Biochemist: This site on the thioredoxin domain of bovine endoplasmic reticulum resident protein 44 mixes exposed aromatic rings with charged side chains and loop backbone. How does a 75-residue minibinder cover the greasy parts while satisfying the polar ones?

The target sequence is EIISLDTENIDDILNNADVALVNFYADWCRFSQMLHPIFEEASNVIKEEYPNANQVVFARVDCDQHSDIAQRYRISKYPTLKLFRNGMMMKREYRGQRSVKALADYIRQ

The starting binder is DEELEELIEFYREQLEKAYKKHKKKGKKKFAAMAFNSKPNENPSYSVEFSNDLDEIKSKAKKLIKEEGYDKYIII

A model of the two together, with the target as the first chain:
Amino acid sequence: EIISLDTENIDDILNNADVALVNFYADWCRFSQMLHPIFEEASNVIKEEYPNANQVVFARVDCDQHSDIAQRYRISKYPTLKLFRNGMMMKREYRGQRSVKALADYIRQ
Amino acid sequence: DEELEELIEFYREQLEKAYKKHKKKGKKKFAAMAFNSKPNENPSYSVEFSNDLDEIKSKAKKLIKEEGYDKYIII
């Protein structure tokens, strides 16, 4: 269950989530394509563990379609994974392994 | 299966795809892609667009310097 963010919903979704992991992607990038199923499975694992809506949100931004959002958050490479806590973007992007377990562990911290 | 020549051609194809997707808000004359020639743990590439040749070269060099890429191509 991955929420697609756009200019209309991004502020509401991020501000109402305790934790949000956001996948900034571009579909022409094969590494973005490779990440999609891993990101989705990690969201399924975390949903079972944290079932309250808005407690943990997995979201994505299509940066070709929403270049203004990419500029707003200064996203310069694809894919980029960013964590938000209570609407506040963490300074450092996720740099761990792109695996289901590693993403889930990142959220559990 | 990623010989260097095949890798460069693959990245050129990706840049051409990104350029074709470059949108109706004014098509830029130049596109650049920065990438790593060797595999890394979390591979990515970056793409920039510009109407000015000096600017696109500067953007590409900035990507090398700031994002840790080792190669770029411009079309």
């Amino acid at each position: 269950e991955i929420i697609s963010l756009d200019t209309e919903n991004i502020d509401d979704i991020l501000n109402n989530a305790d934790v949000a992991l956001v996948n900034f992607y571009a579909d022409w990038c094969r590494f973005s394509q490779m990440l999609h199923p891993i990101f989705e499975e990690a969201s399924n694992v975390i949903k079972e563990e944290y079932p309250n809506a808005n407690q943990v949100v997995f979201a994505r931004v299509d940066c070709d379609q929403h270049s203004d959002i990419a500029q707003r958050y200064r996203i310069s490479k694809y894919p980029t994974l960013k964590l938000f806590r209570n609407g506040m973007m963490m300074k450092r992007e996720y740099r761990g392994q792109r695996s289901v377990k590693a993403l889930a562990d990142y959220i559990r911290q | 299966d990623e010989e260097l020549e095949e890798l460069i051609e693959f990245y050129r194809e990706q840049l051409e795809k990104a350029y074709k997707k470059h949108k109706k808000k004014g098509k830029k004359k130049f596109a650049a892609m920065a990438f790593n020639s060797k595999p890394n743990e979390n591979p990515s590439y970056s793409v920039e667009f510009s109407n000015d040749l000096d600017e696109i070269k500067s953007k590409a060099k900035k990507l090398i310097k700031e994002e840790g890429y080792d190669k770029y191509i411009i079309i």

Structural biologist: All structures and binding outcomes here are predictions, with no experimental measurements behind them. Each step mutates the parent sequence, meaning the best binder so far, and only improvements carry forward.

Biochemist: What does the binder's F10 touch, and what follows from F10W?

Structural biologist: The starting binder has no reliable placement, so its contacts are unknown. Predicted affinity is lower with tryptophan. This variant cannot be placed either, leaving the loss unexplained.

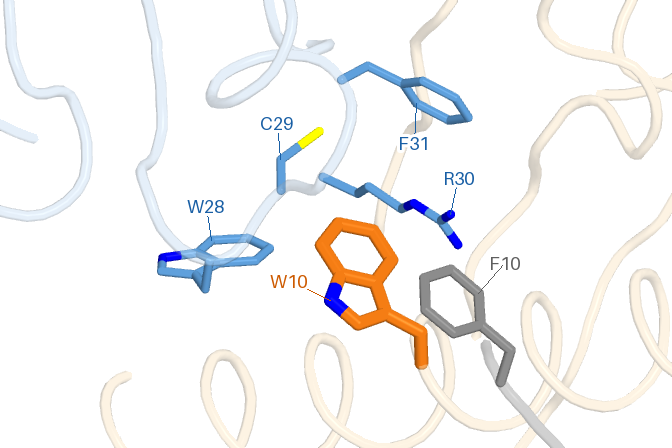
F10W near target W28, C29, R30 and F31, with the old side chain gray, the new one orange and target residues blue. Only one of the repeated predictions is pictured each time, with dashes for its possible hydrogen bonds; the text follows the consensus of the predictions, so the two can differ.

Biochemist: What about P43S, in a binder loop?

Structural biologist: Proline's contacts are likewise unknown. The mutation is predicted to stabilize the complex greatly and enters the parent sequence. S43 rests against target F31, and its backbone hydrogen-bonds to target R98. Removing proline's ring may let the loop adopt a shape that fits.

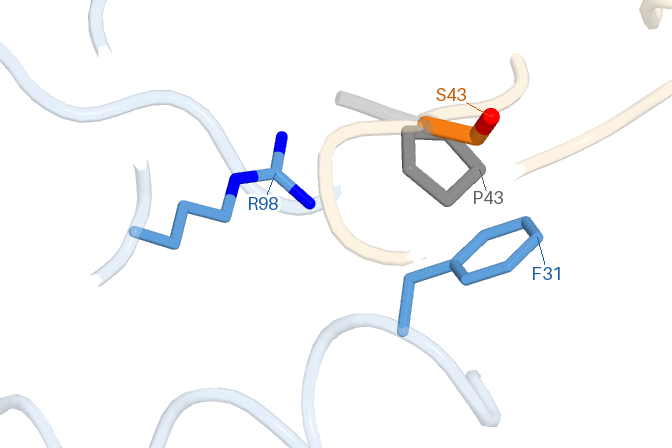
P43S with target F31 and R98.

Biochemist: And S44T next door?

Structural biologist: S44 lies against target K77 and hydrogen-bonds to target R98 and the backbone of P79. The threonine variant is expected to be a much weaker binder. It has no dependable placement; perhaps the added methyl crowds a tight polar site.

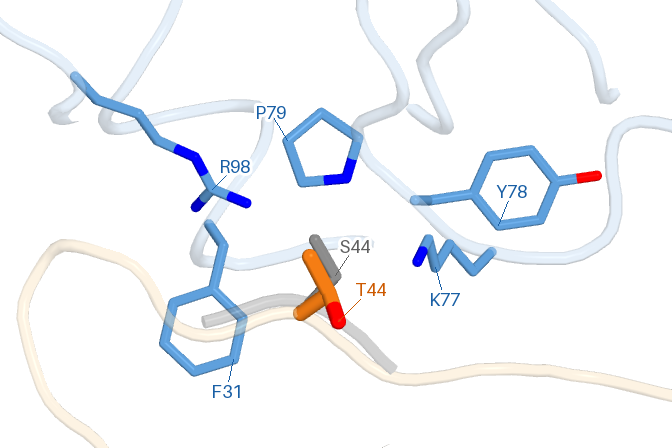
S44T with target K77, P79 and R98.

Biochemist: How does S43I fare?

Structural biologist: S43 contacts target F31 and R98. Predicted affinity falls sharply with isoleucine, and the binding arrangement becomes uncertain. Considering proline too, I infer that this position favors something small and adaptable.

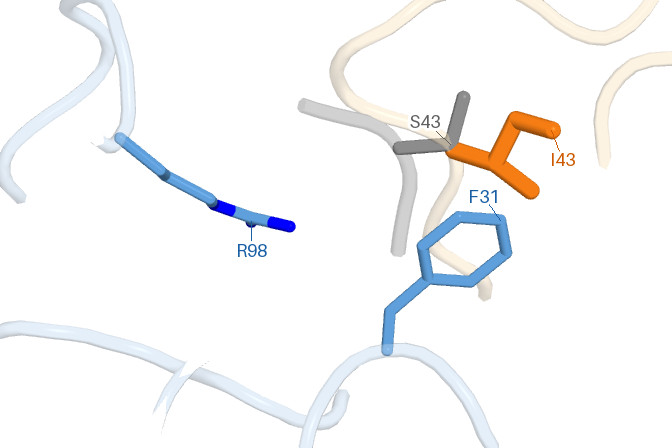
S43I with target F31 and R98.

Biochemist: What happens with N42R in the same loop?

Structural biologist: N42 touches target Q97 and hydrogen-bonds to target R98 through both backbone and side chain. The mutation is predicted to destabilize the complex. Arginine touches target G96 and Q97 and keeps the bond from its own backbone, but the side-chain bond to R98's backbone disappears, a plausible cause.

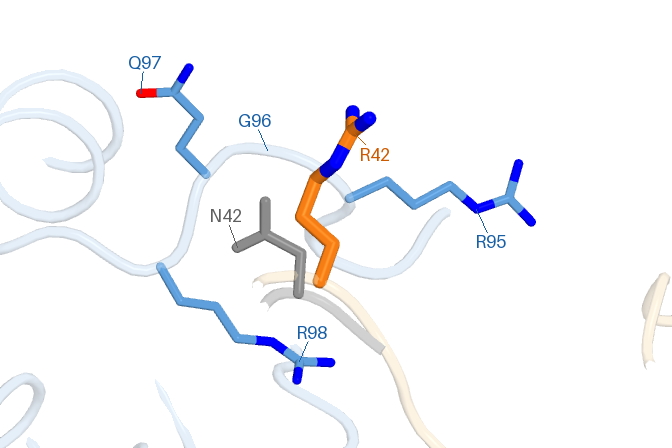
N42R with target G96, Q97 and R98.

Biochemist: And E48D, on the binder's second strand?

Structural biologist: E48 only grazes target S76. With aspartate, predicted affinity is far lower, and no convincing complex emerges. That marginal contact does not explain so large a loss.

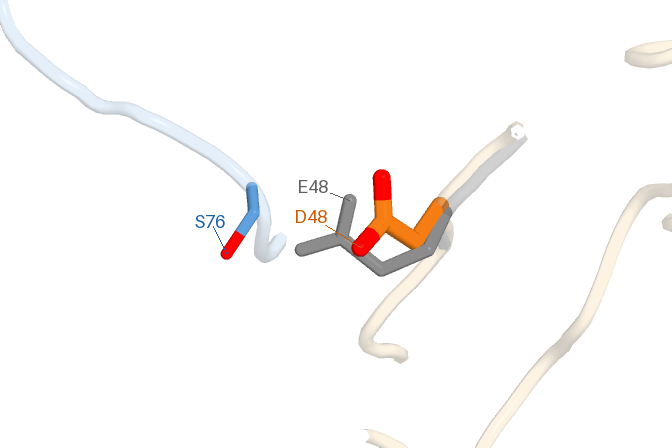
E48D with target S76.

Biochemist: What does S44N do?

Structural biologist: It replaces the serine that engages target K77, P79 and R98. The result is expected to be a much weaker binder, with no trustworthy placement. Asparagine can hydrogen-bond, but probably cannot match the short hydroxyl's geometry.

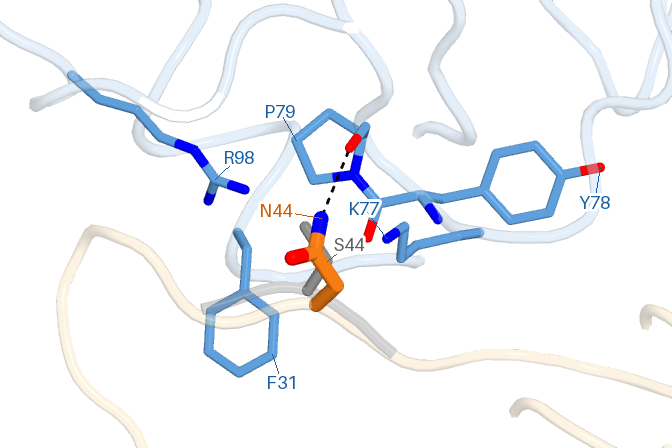
S44N with target K77, P79 and R98.

Biochemist: How about Q14L, in the binder's first helix?

Structural biologist: Q14 hydrogen-bonds to the target backbone at W28 and R30. Leucine lowers predicted affinity. It merely brushes W28, and binder S44 loses its bond to target P79. Those losses apparently outweigh a new salt bridge between binder K21 and target D64.

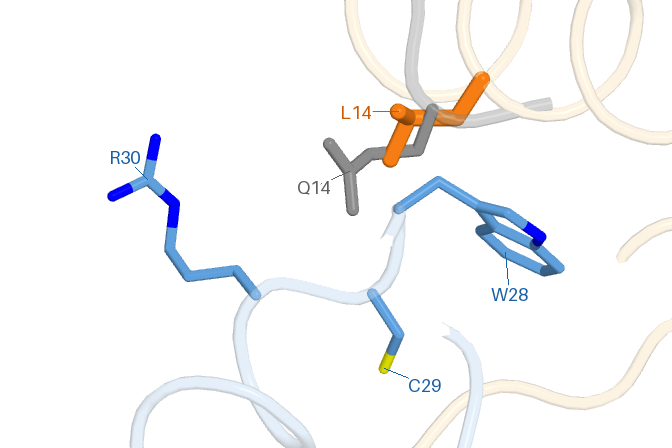
Q14L with target W28, C29 and R30.

Biochemist: Back in the loop, what about E41Q?

Structural biologist: E41 makes only glancing contact with target M34, Q97 and R98. The variant is expected to be a stronger binder and becomes the parent sequence. Q41's backbone hydrogen-bonds to R98, and its side chain bonds to R98's backbone. An amide can donate hydrogen bonds where a carboxylate cannot, which may explain the gain.

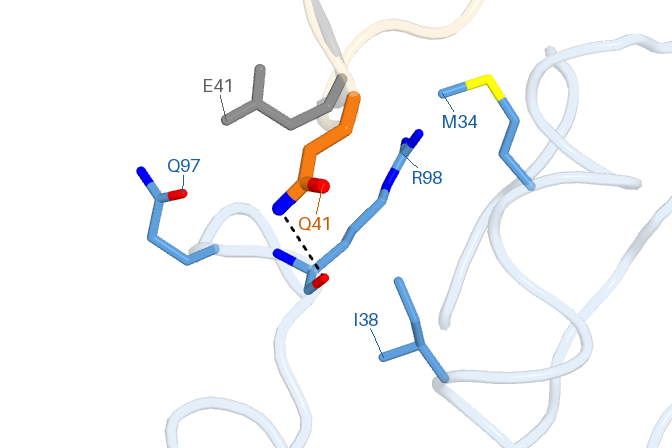
E41Q with target M34, Q97 and R98.

Biochemist: With Q41 in place, how does S44T behave?

Structural biologist: S44 still contacts target K77, P79 and R98. Threonine is again predicted to destabilize the complex severely, leaving its geometry unresolved. The apparent intolerance of branching persists.

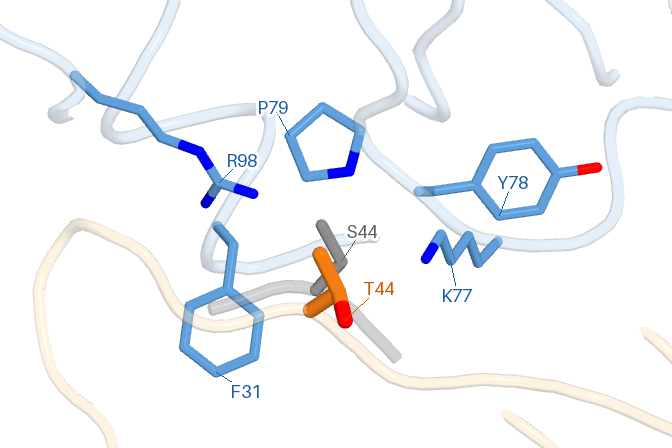
S44T with target K77, Y78, P79 and R98.

Biochemist: And S44P?

Structural biologist: Serine's hydroxyl bonds to target P79 and R98. Predicted affinity drops steeply with proline, and the binder has no reliable position. Proline removes that hydroxyl and constrains the backbone; either could matter.

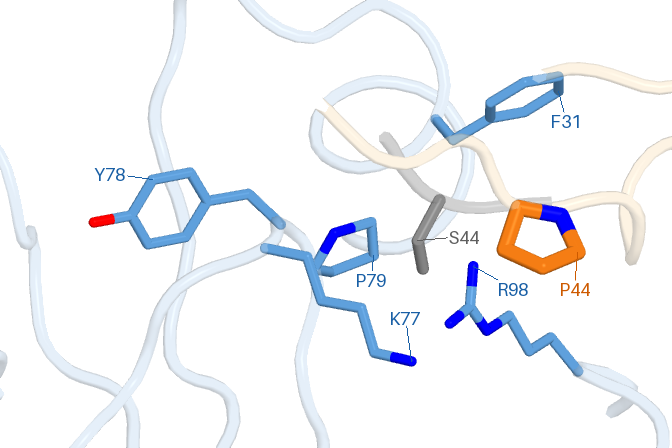
S44P with target K77, P79 and R98.

Biochemist: What comes of N42E?

Structural biologist: N42 now hydrogen-bonds to target Q97 as well as R98. The glutamate variant is expected to be a far weaker binder, and its contacts cannot be assigned. Together with N42R, this suggests that a short neutral amide fits better than a longer side chain of either charge.

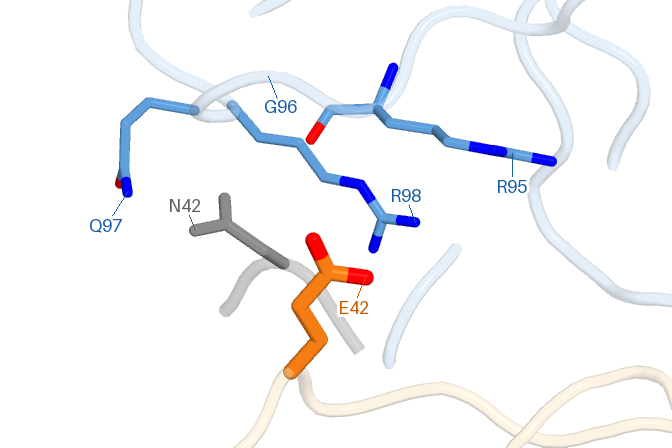
N42E, laid onto the earlier design's pose, with target G96, Q97 and R98.

Biochemist: Further along the loop, what about Y45W?

Structural biologist: Y45 sits against target W28, C29 and F31 and pairs backbone to backbone with target Y78. Tryptophan is predicted to destabilize the complex greatly. No clear binding mode remains, possibly because the indole is too bulky.

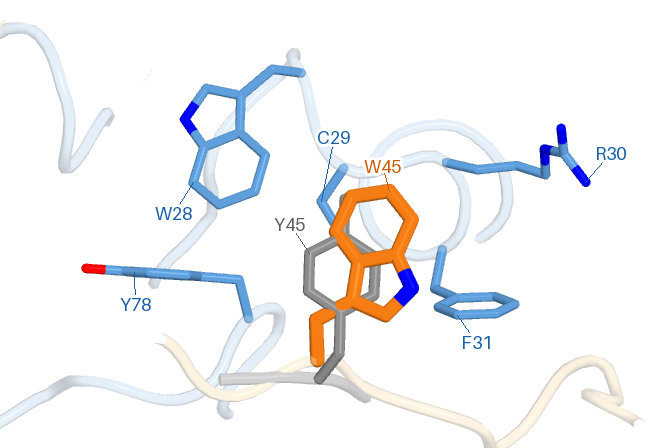
Y45W with target W28, C29, F31 and Y78.

Biochemist: And Y45V, replacing that same tyrosine beside the target's aromatic rings?

Structural biologist: Predicted affinity is higher, so valine joins the parent sequence. It keeps the contacts with target W28 and F31 and the backbone bond to Y78. Binder M33 now also meets W28, and binder K21 forms a salt bridge with target D64. A compact hydrophobic group may let the surfaces settle closer.

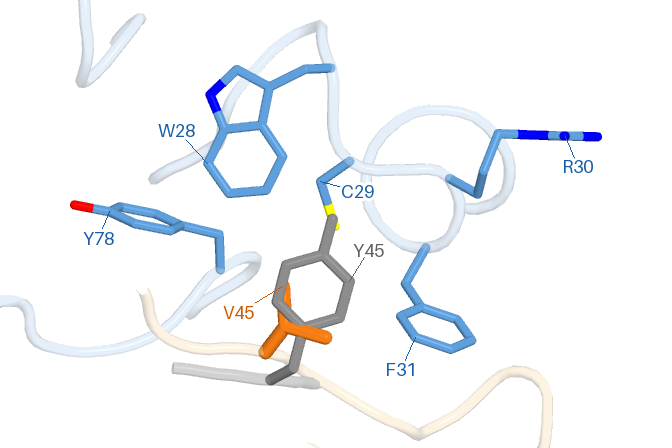
Y45V with target W28, C29, F31 and Y78.

Biochemist: What does V47I do on the second strand?

Structural biologist: V47 leans on target W28. The isoleucine variant is expected to be a weaker binder. It retains that contact and gains a backbone-to-backbone bond with target S76, so the contacts do not account for the decline.

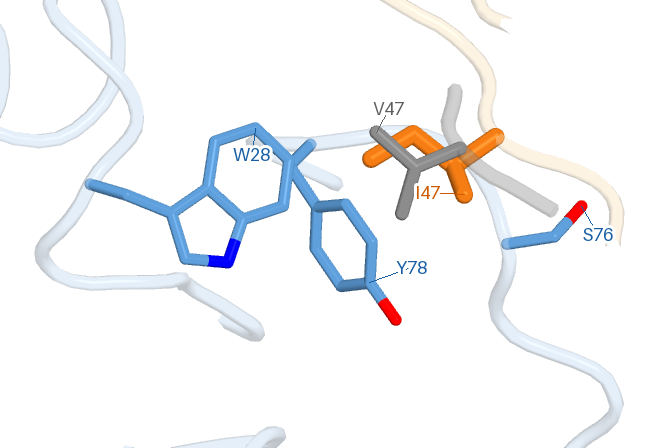
V47I with target W28, S76 and Y78.

Biochemist: And its neighbor, with S46G?

Structural biologist: S46 touches target K77 and hydrogen-bonds to the backbone of target S76. Predicted affinity is essentially unchanged, and the parent sequence keeps serine. Glycine scarcely reaches either residue, and binder S44 loses its contacts with target K77, P79 and R98. Meanwhile, binder V47 gains a backbone bond with S76, and binder E67 meets K77 while approaching the like-charged target E93. Gains and losses may cancel.

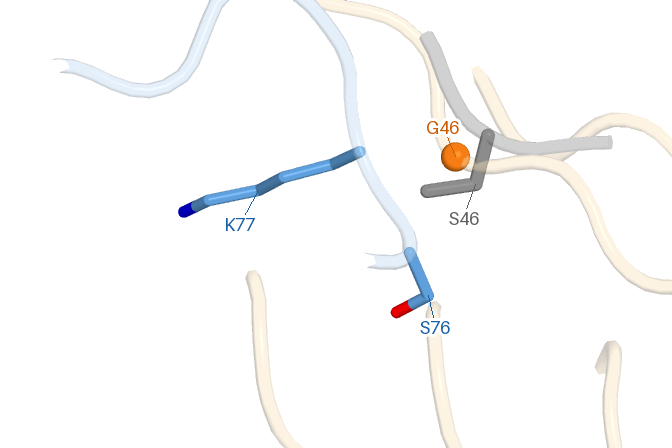
S46G with target S76 and K77.

Biochemist: How does the loop mutation P39M turn out?

Structural biologist: P39 rests on target F31. Methionine gives much lower predicted affinity. It still touches F31, but binder Q14 and S44 lose their bonds to the target backbone at R30 and P79, respectively. Proline's rigidity here probably helps align the wider interface.

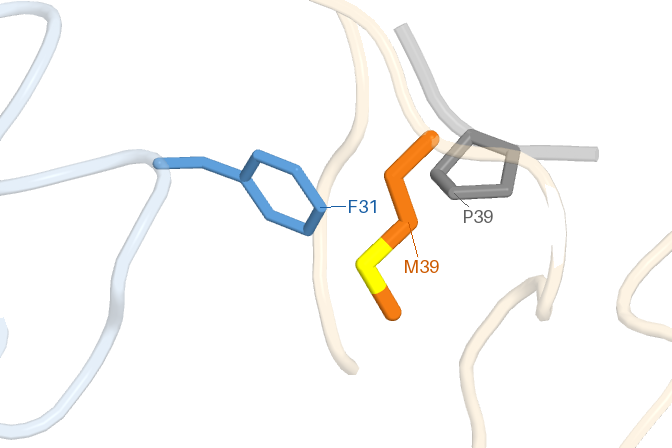
P39M with target F31.

Biochemist: What about V45S?

Structural biologist: V45 contacts target W28 and F31 and shares a backbone bond with Y78. Serine is predicted to destabilize the complex. The backbone bond survives, but both aromatic contacts vanish, although binder Q14 now lies against W28. Smallness alone seems insufficient without nonpolar surface.

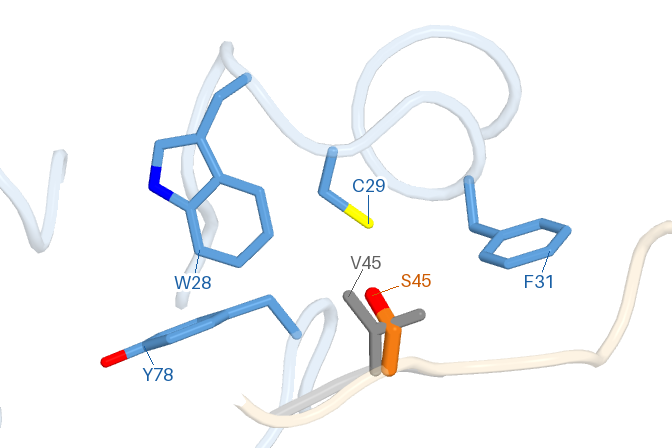
V45S with target W28, F31 and Y78.

Biochemist: Which design comes out best overall?

Structural biologist: The one carrying P43S, E41Q and Y45V. It is expected to be a far stronger binder than the start, and its interface is modelled with confidence.

Its sequence is DEELEELIEFYREQLEKAYKKHKKKGKKKFAAMAFNSKPNQNSSVSVEFSNDLDEIKSKAKKLIKEEGYDKYIII

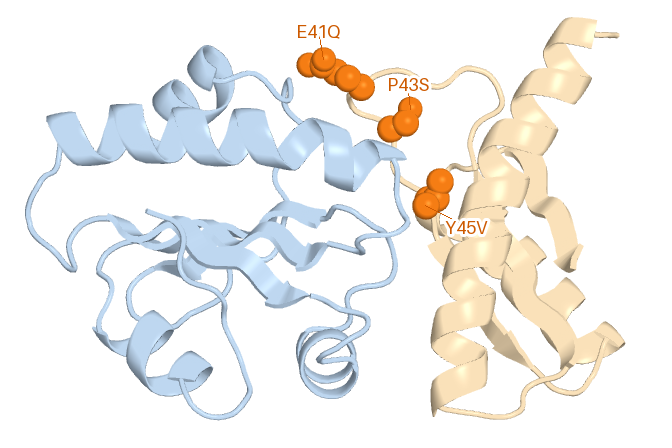
The whole final complex, with the target pale blue, the binder pale orange and side chains that differ from the start as orange spheres.

Biochemist: So what does this target want from a binder?

Structural biologist: The predictions favor a closely fitted loop. On the binder, that means neutral amides at 41 and 42 to bond with target R98's backbone, a small serine at 43 beside target F31, and serine at 44 bonding to target P79 and R98. Position 45 favors compact, hydrophobic valine against target W28 and F31, with its backbone paired to Y78.

Around this, binder F10, Y11 and P39 cover target F31, while binder K17, A18, M33 and V47 cover target W28. Binder Q14 supplies an amide for target R30's backbone. Salt bridges join binder K21 to target D27 and D64, and binder E67 to target K77, though no step isolates their value.

The predictions argue against proline or larger side chains at 43 and 44, long charged residues at 42, tryptophan or serine at 45, leucine at 14 and methionine at 39. Even conservative mutations such as V47I and E48D are disfavored, so chemical similarity is a poor guarantee of fit here.